A lone tyrosine is the only aromatic residue in a helical binding site otherwise lined with aliphatic, polar and charged side chains. The site belongs to a DUF4363 family protein from Ammoniphilus sp. CFH 90114, possibly represented here by a single domain, and the binder is a nanobody. All structures are computed, and every effect on binding comes from calculation rather than experiment.

Target sequence: MLLVSCVNPFKVPMTEQQDIKSWILKAEKEISKDNWREAQKIGNELSDGWGSIRKRISLNASSDEMTQMDIAIEQFKVYVKEEDKTVALAEVERLKQLWQTLASL

Starting nanobody: QVQLVESGGGLVQPGGSLRLSCAASGFKKKIKNMNWYRQVPGQGLEWVTSILDNDHPYYADSVKGRFTVSRDNPKSTVSLQMNSLKPEDTGVYYCMAYGAGPKPNVHWGQGTQVTVSS

The two are predicted to dock like this:
């Protein structure tokens, strides 16, 4: 208990983790409101933010997990550009699940 | 005119298998990704699997190990082999694809019903 929470030098800092999580949650809100231009901006923020931490996360994640996140972000950007609400919201749920796994280790 | 046509749905007992197929036609550019989504009654649309134009497959955790997706690029078809089916897999399965290029051109099939029940 007391040892695990103190040390993982390869963990992504809390502020970067909060940014990605907050963008995913904001995307859900903006898509639900049909705010497609804001959703597109969030897609770019997710892509850039993920790119900035990707190498560090890859030290503890499998190649499959890394590639699934890459693809999920790219598919999100596609669905938002198409303004397809139903699939865009499904992709937000996929992003939440992938991020929960990746952020845990 | 772009069309996606799903087939292979039906009624099956728990533990059974089904093979879904989706035939795409009318795409002007190469199809980049082919996908399966499902709609369970009373729930939102759920991503099931994707397969890229390099034949690399990805699966939702809920179906990993039980479902296998494959594509035949010359025939523009995707297939989904579903084994060890559970009542929770019941739903309408939709094929979705989009093409390469700057405008993705997302297209959906009409769906095929899969019912897993004793």
């Amino acid at each position: 208990m007391l040892l695990v929470s103190c040390v993982n030098p390869f963990k992504v800092p809390m502020t970067e983790q909060q940014d990605i999580k907050s963008w995913i949650l904001k995307a859900e809100k903006e898509i639900s409101k049909d705010n497609w231009r804001e959703a597109q901006k969030i897609g770019n923020e997710l892509s850039d933010g993920w790119g900035s931490i990707r190498k560090r996360i890859s030290l503890n994640a499998s190649s499959d997990e890394m590639t699934q996140m890459d693809i999920a972000i790219e598919q999100f950007k596609v669905y938002v550009k198409e303004e397809d609400k139903t699939v865009a919201l499904a992709e937000v749920e996929r992003l939440k699940q992938l991020w929960q796994t990746l952020a845990s280790l | 005119q772009v069309q996606l046509v799903e087939s292979g749905g039906g009624l099956v007992q728990p533990g059974g298998s089904l093979r879904l197929s989706c035939a795409a036609s009318g795409f002007k550019k190469k199809i980049k990704n082919m996908n399966w989504y499902r709609q369970v009654p009373g729930q939102g649309l759920e991503w099931v699997t994707s397969i890229l134009d390099n034949d690399h497959p990805y699966y939702a955790d809920s179906v990993k190990g039980r479902f296998t997706v494959s594509r035949d690029n010359p025939k523009s078809t995707v297939s989904l082999q579903m084994n060890s089916l559970k009542p929770e897999d019941t739903g309408v399965y939709y094929c979705m694809a989009y093409g390469a290029g700057p405008k993705p051109n997302v297209h959906w099939g009409q769906g095929t019903q899969v019912t897993v029940s004793s």

Residues are numbered sequentially along each chain, not by an antibody scheme. Each design mutates the reference, the best nanobody so far, and is compared with it.

In the starting model, the nanobody's CDR2 covers target Thr67, Gln68 and Ile71, while CDR3 reaches target Val78, Tyr79, Lys81 and Glu82. Framework residues meet that same tyrosine, along with target Val87 and Arg94.

## Design 1: Ser50Gly

Ser50Gly in CDR2 is predicted to bind far worse, and the complex can no longer be modelled reliably. The serine only grazes target Gln75 and Arg94, so its contacts hardly explain the loss. Glycine may loosen the strand that supports the loop.

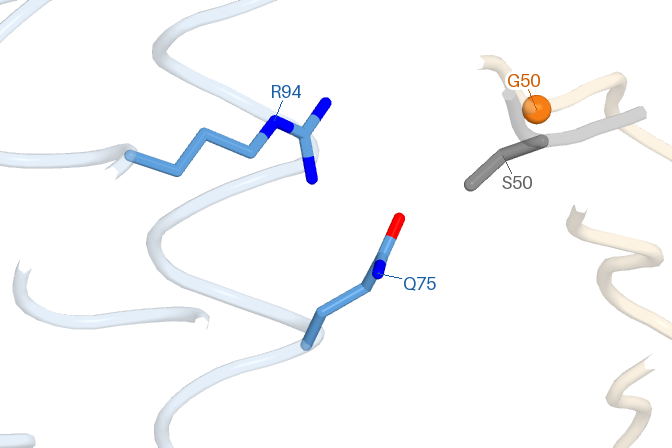
Ser50Gly near target Gln75 and Arg94, with the old side chain in gray, the new residue in orange and target residues in blue. Throughout, dashed lines are the polar contacts of just the one model drawn; a bond that most other predictions lack is treated as absent in the text.

## Design 2: Tyr58Arg and Pro104Tyr

Computed binding goes down sharply with Tyr58Arg in CDR2 and Pro104Tyr in CDR3, and the pose becomes uncertain. In the reference, Tyr58 lies against target Thr67, Gln68 and Ile71, and Pro104 against target Val78 and Glu82. Both rings give way to very different shapes, and either change could be responsible.

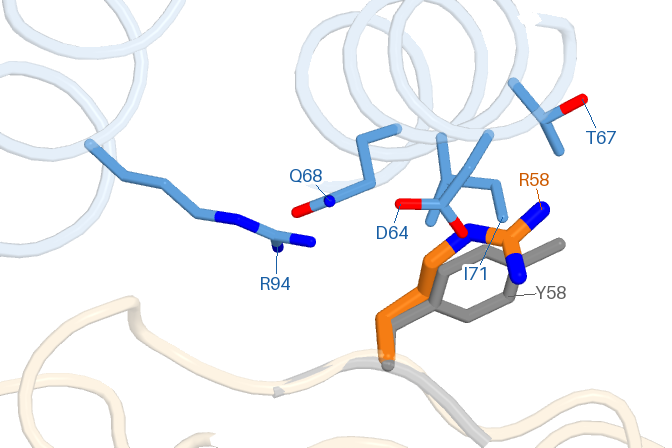
Tyr58Arg laid onto the reference pose, with target Asp64, Thr67, Gln68, Ile71 and Arg94.

## Design 3: Ser50Val and Tyr58Arg

Ser50Val with Tyr58Arg, both in CDR2, is predicted to destabilize the complex severely, leaving no dependable model. Valine removes a hydroxyl near target Gln75 and Arg94, while arginine replaces the ring over target Ile71 with a flexible, charged chain. Recurring in a second poor design makes Tyr58Arg suspect, although it is never tested alone.

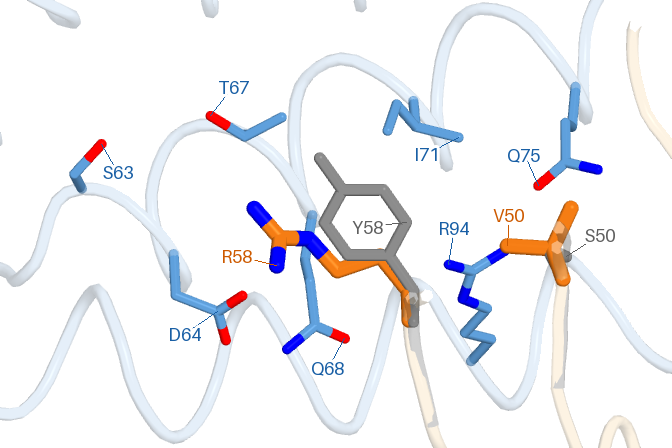
Ser50Val and Tyr58Arg laid onto the reference pose, with target Thr67, Gln68, Ile71, Gln75 and Arg94.

## Design 4: Leu52Ile and Lys103Arg

With Leu52Ile in CDR2 and Lys103Arg in CDR3, the nanobody is predicted to bind more weakly. Isoleucine keeps leucine's contact with target Ile71. Lys103 has no stable partner, whereas arginine comes close to target Lys81, where repulsion is plausible.

Nanobody Pro104 also leaves target Val78. New contacts, including a hydrogen bond from nanobody Tyr37 to target Glu91, apparently do not compensate.

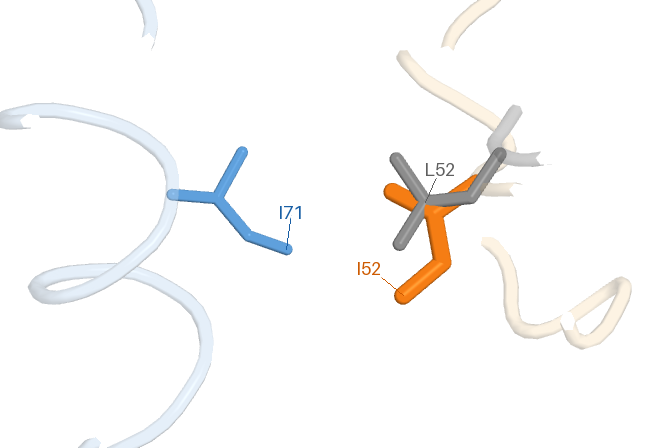
Leu52Ile beside target Ile71.

## Design 5: Leu52Asn and Tyr98Asp

For Leu52Asn in CDR2 and Tyr98Asp in CDR3, the predicted effect is strongly negative, with no trustworthy placement of the nanobody. Leu52 normally rests on target Ile71 and Tyr98 on target Val78. Small polar side chains probably cover these hydrophobic residues poorly, though the two effects cannot be separated.

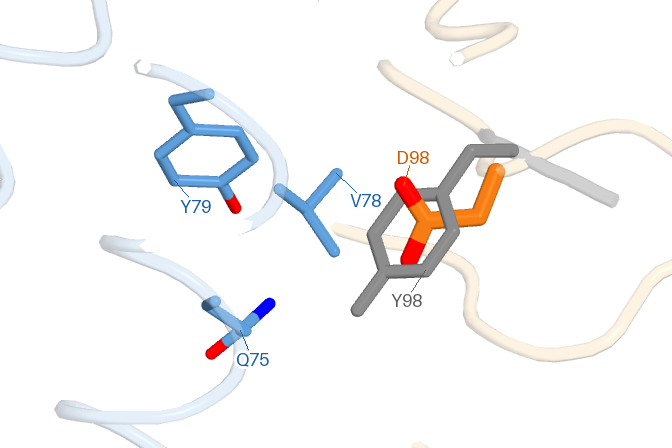
Tyr98Asp laid onto the reference pose, with target Gln75, Val78 and Tyr79.

## Design 6: Met96Lys

Met96Lys, at the base of CDR3, is predicted to bind much worse and yields no credible complex. Methionine presses against target Tyr79. Lysine is similarly long, so the likely cost is burying its charge where a neutral side chain fits.

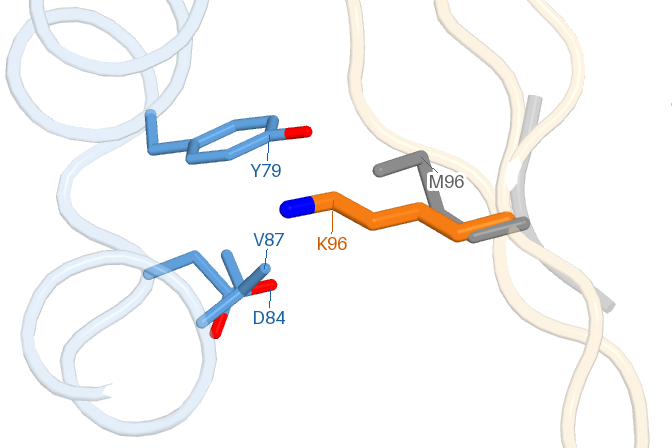
Met96Lys laid onto the reference pose, with target Tyr79, Asp84 and Val87.

## Design 7: Asn33Asp

Asn33Asp in CDR1 sends computed binding steeply down and leaves the pose unresolved. The asparagine makes only marginal contact with target Gln75. Aspartate has nearly the same shape, which points to the added charge or the lost hydrogen-bond donor as the cause.

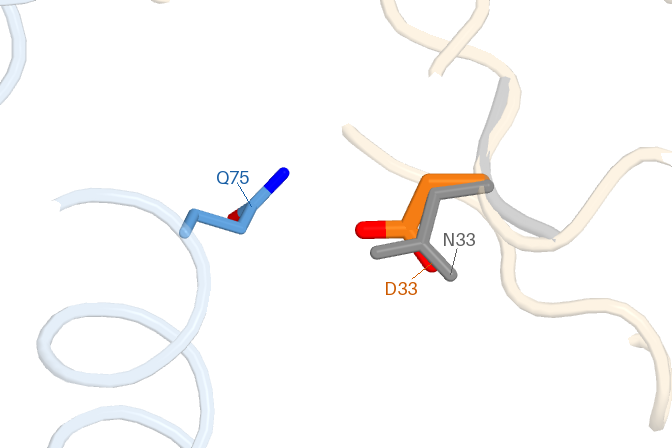
Asn33Asp laid onto the reference pose, with target Gln75.

## Design 8: Tyr98His

Tyr98His in CDR3 is predicted to bind far more weakly, and its position on the target is in doubt. Histidine retains a ring, but one that is smaller and more polar, and presumably a poorer partner for target Val78.

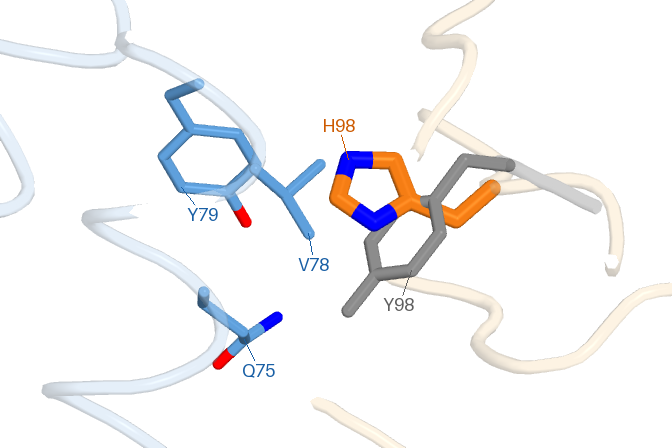
Tyr98His laid onto the reference pose, with target Gln75, Val78 and Tyr79.

## Design 9: Tyr59Phe

Tyr59Phe in CDR2 leaves computed binding essentially unchanged. Either ring merely brushes target Gln68, suggesting that the hydroxyl contributes little. Although nanobody Tyr98 gains contact with target Gln75, the starting sequence remains the reference.

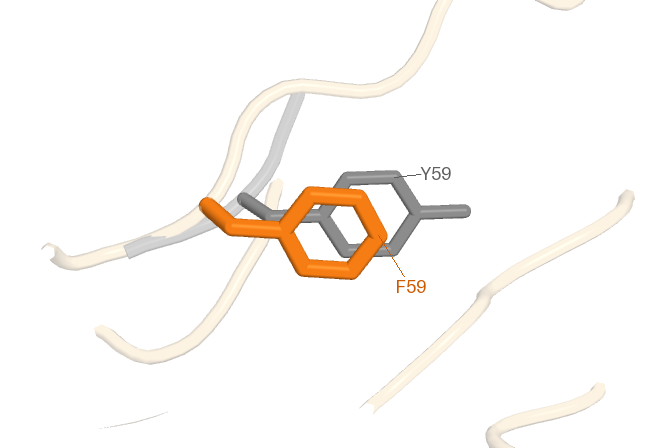
Tyr59Phe, with no target residue close enough to be drawn.

## Design 10: Pro104Ile

The predicted effect of Pro104Ile in CDR3 is large and negative, and no convincing pose emerges. Proline sits against target Val78 and Glu82. Because isoleucine is also hydrophobic, proline's compact shape or its restraint of the loop seems to matter, which could also account for design 2.

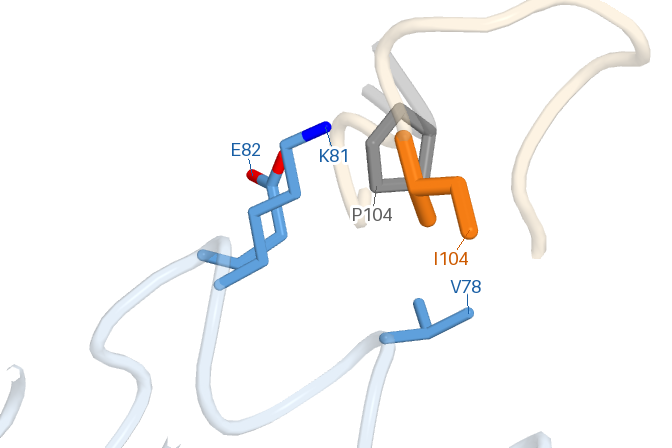
Pro104Ile laid onto the reference pose, with target Val78, Lys81 and Glu82.

## Design 11: Asn105Thr

Asn105Thr in CDR3 is predicted to bind better and becomes the reference. The backbone of Asn105 hydrogen-bonds to target Glu82, whereas threonine makes no lasting contact, and the whole nanobody shifts.

Nanobody Asn33 replaces Asn35 as a hydrogen-bond partner of target Gln75. Nanobody Tyr37 gains a bond to target Glu91, and nanobody Leu45 reaches target Ala90. Contacts of nanobody Tyr58 with target Ile71 and nanobody Val106 with target Glu82 disappear. The benefit therefore seems to come indirectly, through the new pose.

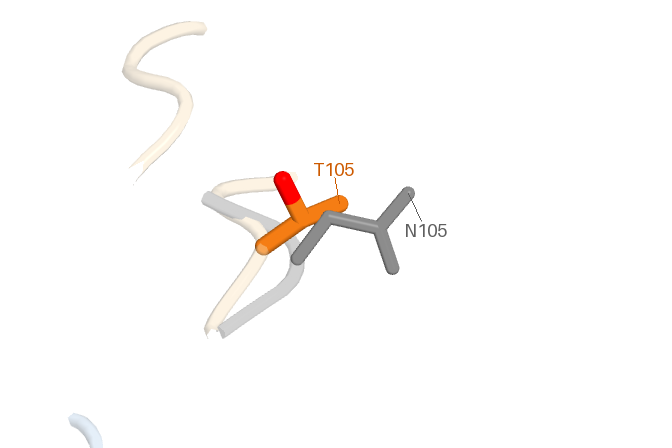
Asn105Thr with the old binder laid onto the new pose, and no target residue close enough to be drawn.

## Design 12: Asn33Gly

Asn33Gly in CDR1 is predicted to destabilize the complex greatly, and the model loses its reliability. Glycine cannot make the side-chain hydrogen bond that Asn33 now forms with target Gln75. Together with design 7, this suggests a need for the neutral amide.

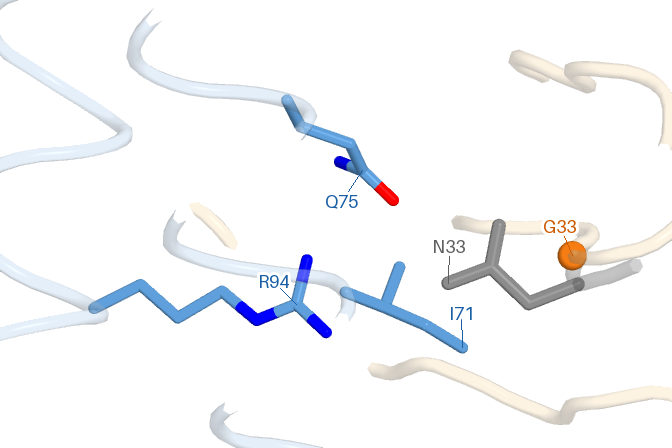
Asn33Gly laid onto the reference pose, with target Ile71, Gln75 and Arg94.

## Design 13: Tyr98Phe

Computed binding goes up with Tyr98Phe in CDR3, and the mutation is carried forward. In the shifted pose, tyrosine contacts target Ile71 and Gln75 and hydrogen-bonds to target Glu74. Phenylalanine gives up that bond but nestles against all of these residues and target Val78 as well. Given the earlier histidine and aspartate designs, the position appears to favor a large nonpolar ring.

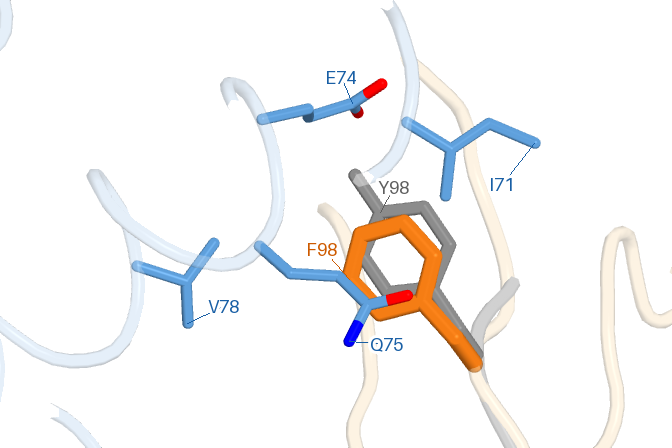
Tyr98Phe among target Ile71, Glu74, Gln75 and Val78.

## Design 14: Lys32Ser and Tyr58Phe

Adding Lys32Ser in CDR1 and Tyr58Phe in CDR2 gives a nanobody that is predicted to bind more tightly, and both mutations enter the reference. Serine largely gives up lysine's contact with target Ile71.

Tyr58 touches target Gln68 and Leu98 and hydrogen-bonds to target Gln97 and Thr101. Phenylalanine instead lies along target Asp64, Glu65 and Gln68. Losing the hydroxyl may free the ring to settle there, but neither mutation can be credited alone.

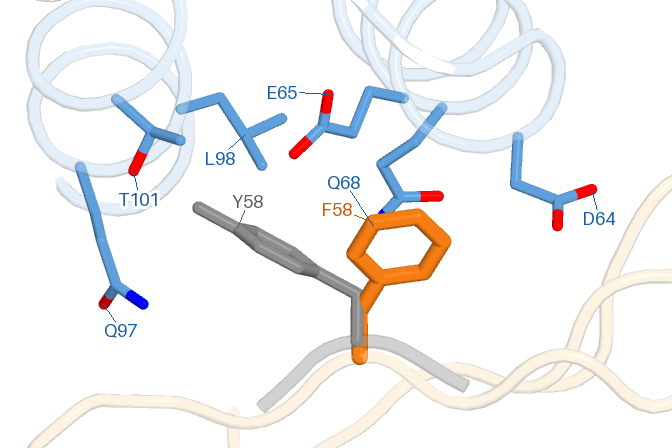
Tyr58Phe with target Asp64, Glu65, Gln68, Gln97, Leu98 and Thr101.

## Design 15: Asn35Pro and Leu52Phe

Asn35Pro in CDR1 combined with Leu52Phe in CDR2 is predicted to bind much more weakly, without a well-defined pose. Asn35 now only skims target Gln75 and Arg94, but proline could distort its strand. Phenylalanine may also be too bulky for the place Leu52 occupies against target Asp64 and Thr67.

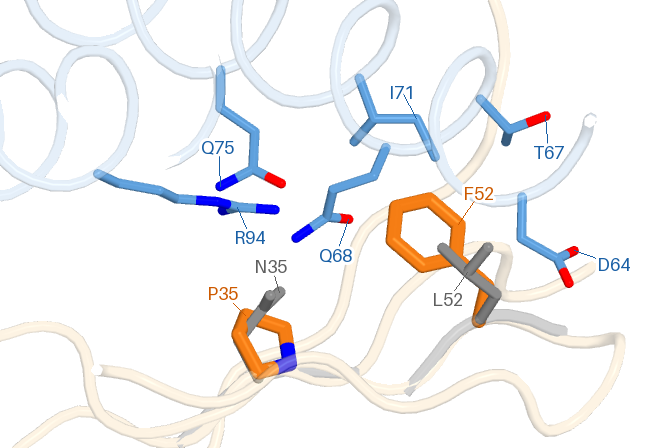
Asn35Pro and Leu52Phe laid onto the reference pose, with target Asp64, Thr67, Gln75 and Arg94.

## Design 16: Gly101Pro

The predicted effect of Gly101Pro in CDR3 is neutral, so the reference stands. Glycine's backbone hydrogen bond to target Glu74 is exchanged for contact between the proline ring and that residue. New hydrogen bonds join nanobody Asn35 to target Arg94 and nanobody Ser50 to target Gln68. Gains and losses appear to balance.

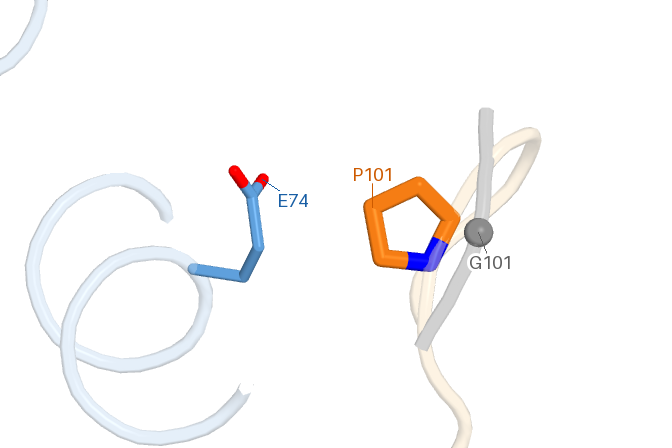
Gly101Pro beside target Glu74.

## Design 17: Leu52Arg and Gly101His

Leu52Arg in CDR2 with Gly101His in CDR3 is predicted to bind far worse. Arginine keeps contact with target Thr67 and forms a salt bridge to target Asp64. Histidine, however, loses the backbone bond to target Glu74 and, unlike proline, offers no steady contact in return. Nanobody Phe98 also parts from target Val78. A disturbed CDR3 may outweigh the salt bridge, although arginine could carry its own cost.

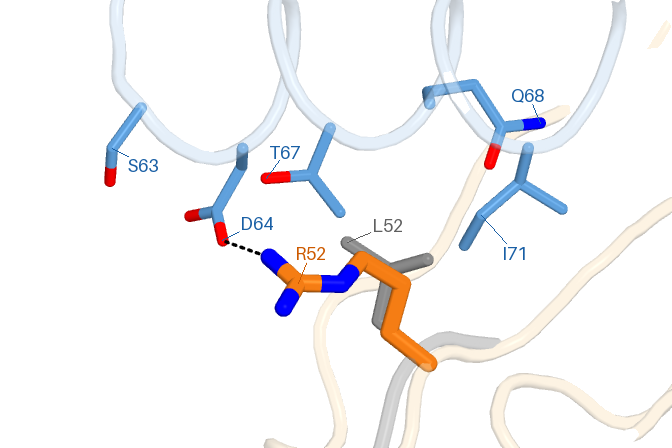
Leu52Arg with target Ser63, Asp64, Thr67, Gln68 and Ile71.

## The final design and its site

The best nanobody is design 14, which carries Lys32Ser, Tyr58Phe, Tyr98Phe and Asn105Thr. It is predicted to bind far better than the starting sequence, and its interface is modelled with confidence.

Final nanobody: QVQLVESGGGLVQPGGSLRLSCAASGFKKKISNMNWYRQVPGQGLEWVTSILDNDHPFYADSVKGRFTVSRDNPKSTVSLQMNSLKPEDTGVYYCMAFGAGPKPTVHWGQGTQVTVSS

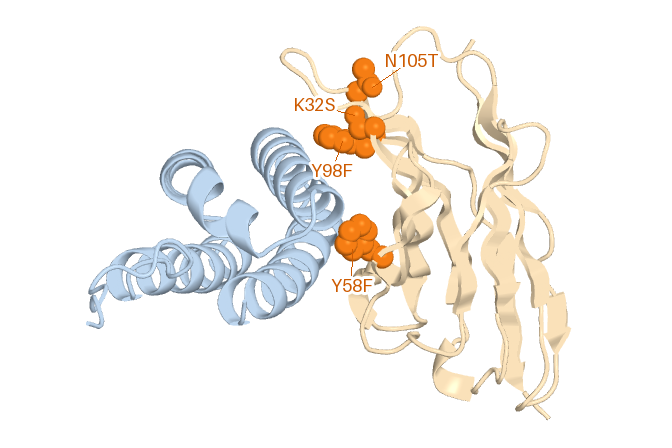
The final complex, with the target in pale blue, the nanobody in pale orange and the side chains that differ from the start as orange spheres.

The predictions favor nonpolar cover for the target's Ile71, Val78 and Tyr79. The nanobody supplies this with phenylalanine at 98, methionine at 96, proline at 104 and valine at 106, while its framework Leu45 and Trp108 cover target Val87. Near target Asp64, the best design has leucine at 52 and phenylalanine at 58, though neither position is varied alone.

Polar contacts surround this cover. The predictions favor asparagine at nanobody position 33 for target Gln75, and serine at 50, which ends up hydrogen-bonded to target Arg94. In the final model, nanobody Tyr37 bonds to target Gln75 and Glu91, nanobody Asn54 and His56 to target Asp64, and nanobody Asp61 to target Gln97. Glycine or proline at 101 maintains contact with target Glu74, and threonine at 105 seems to help by changing the pose.

The predictions disfavor lysine at nanobody position 96, aspartate or glycine at 33, glycine at 50, a small polar side chain at 98 and isoleucine at 104. Arginine at 52, 58 or 103 appears only in paired mutations, all predicted to weaken binding. Even on this acid-rich surface, a new salt bridge does not ensure a better computed complex.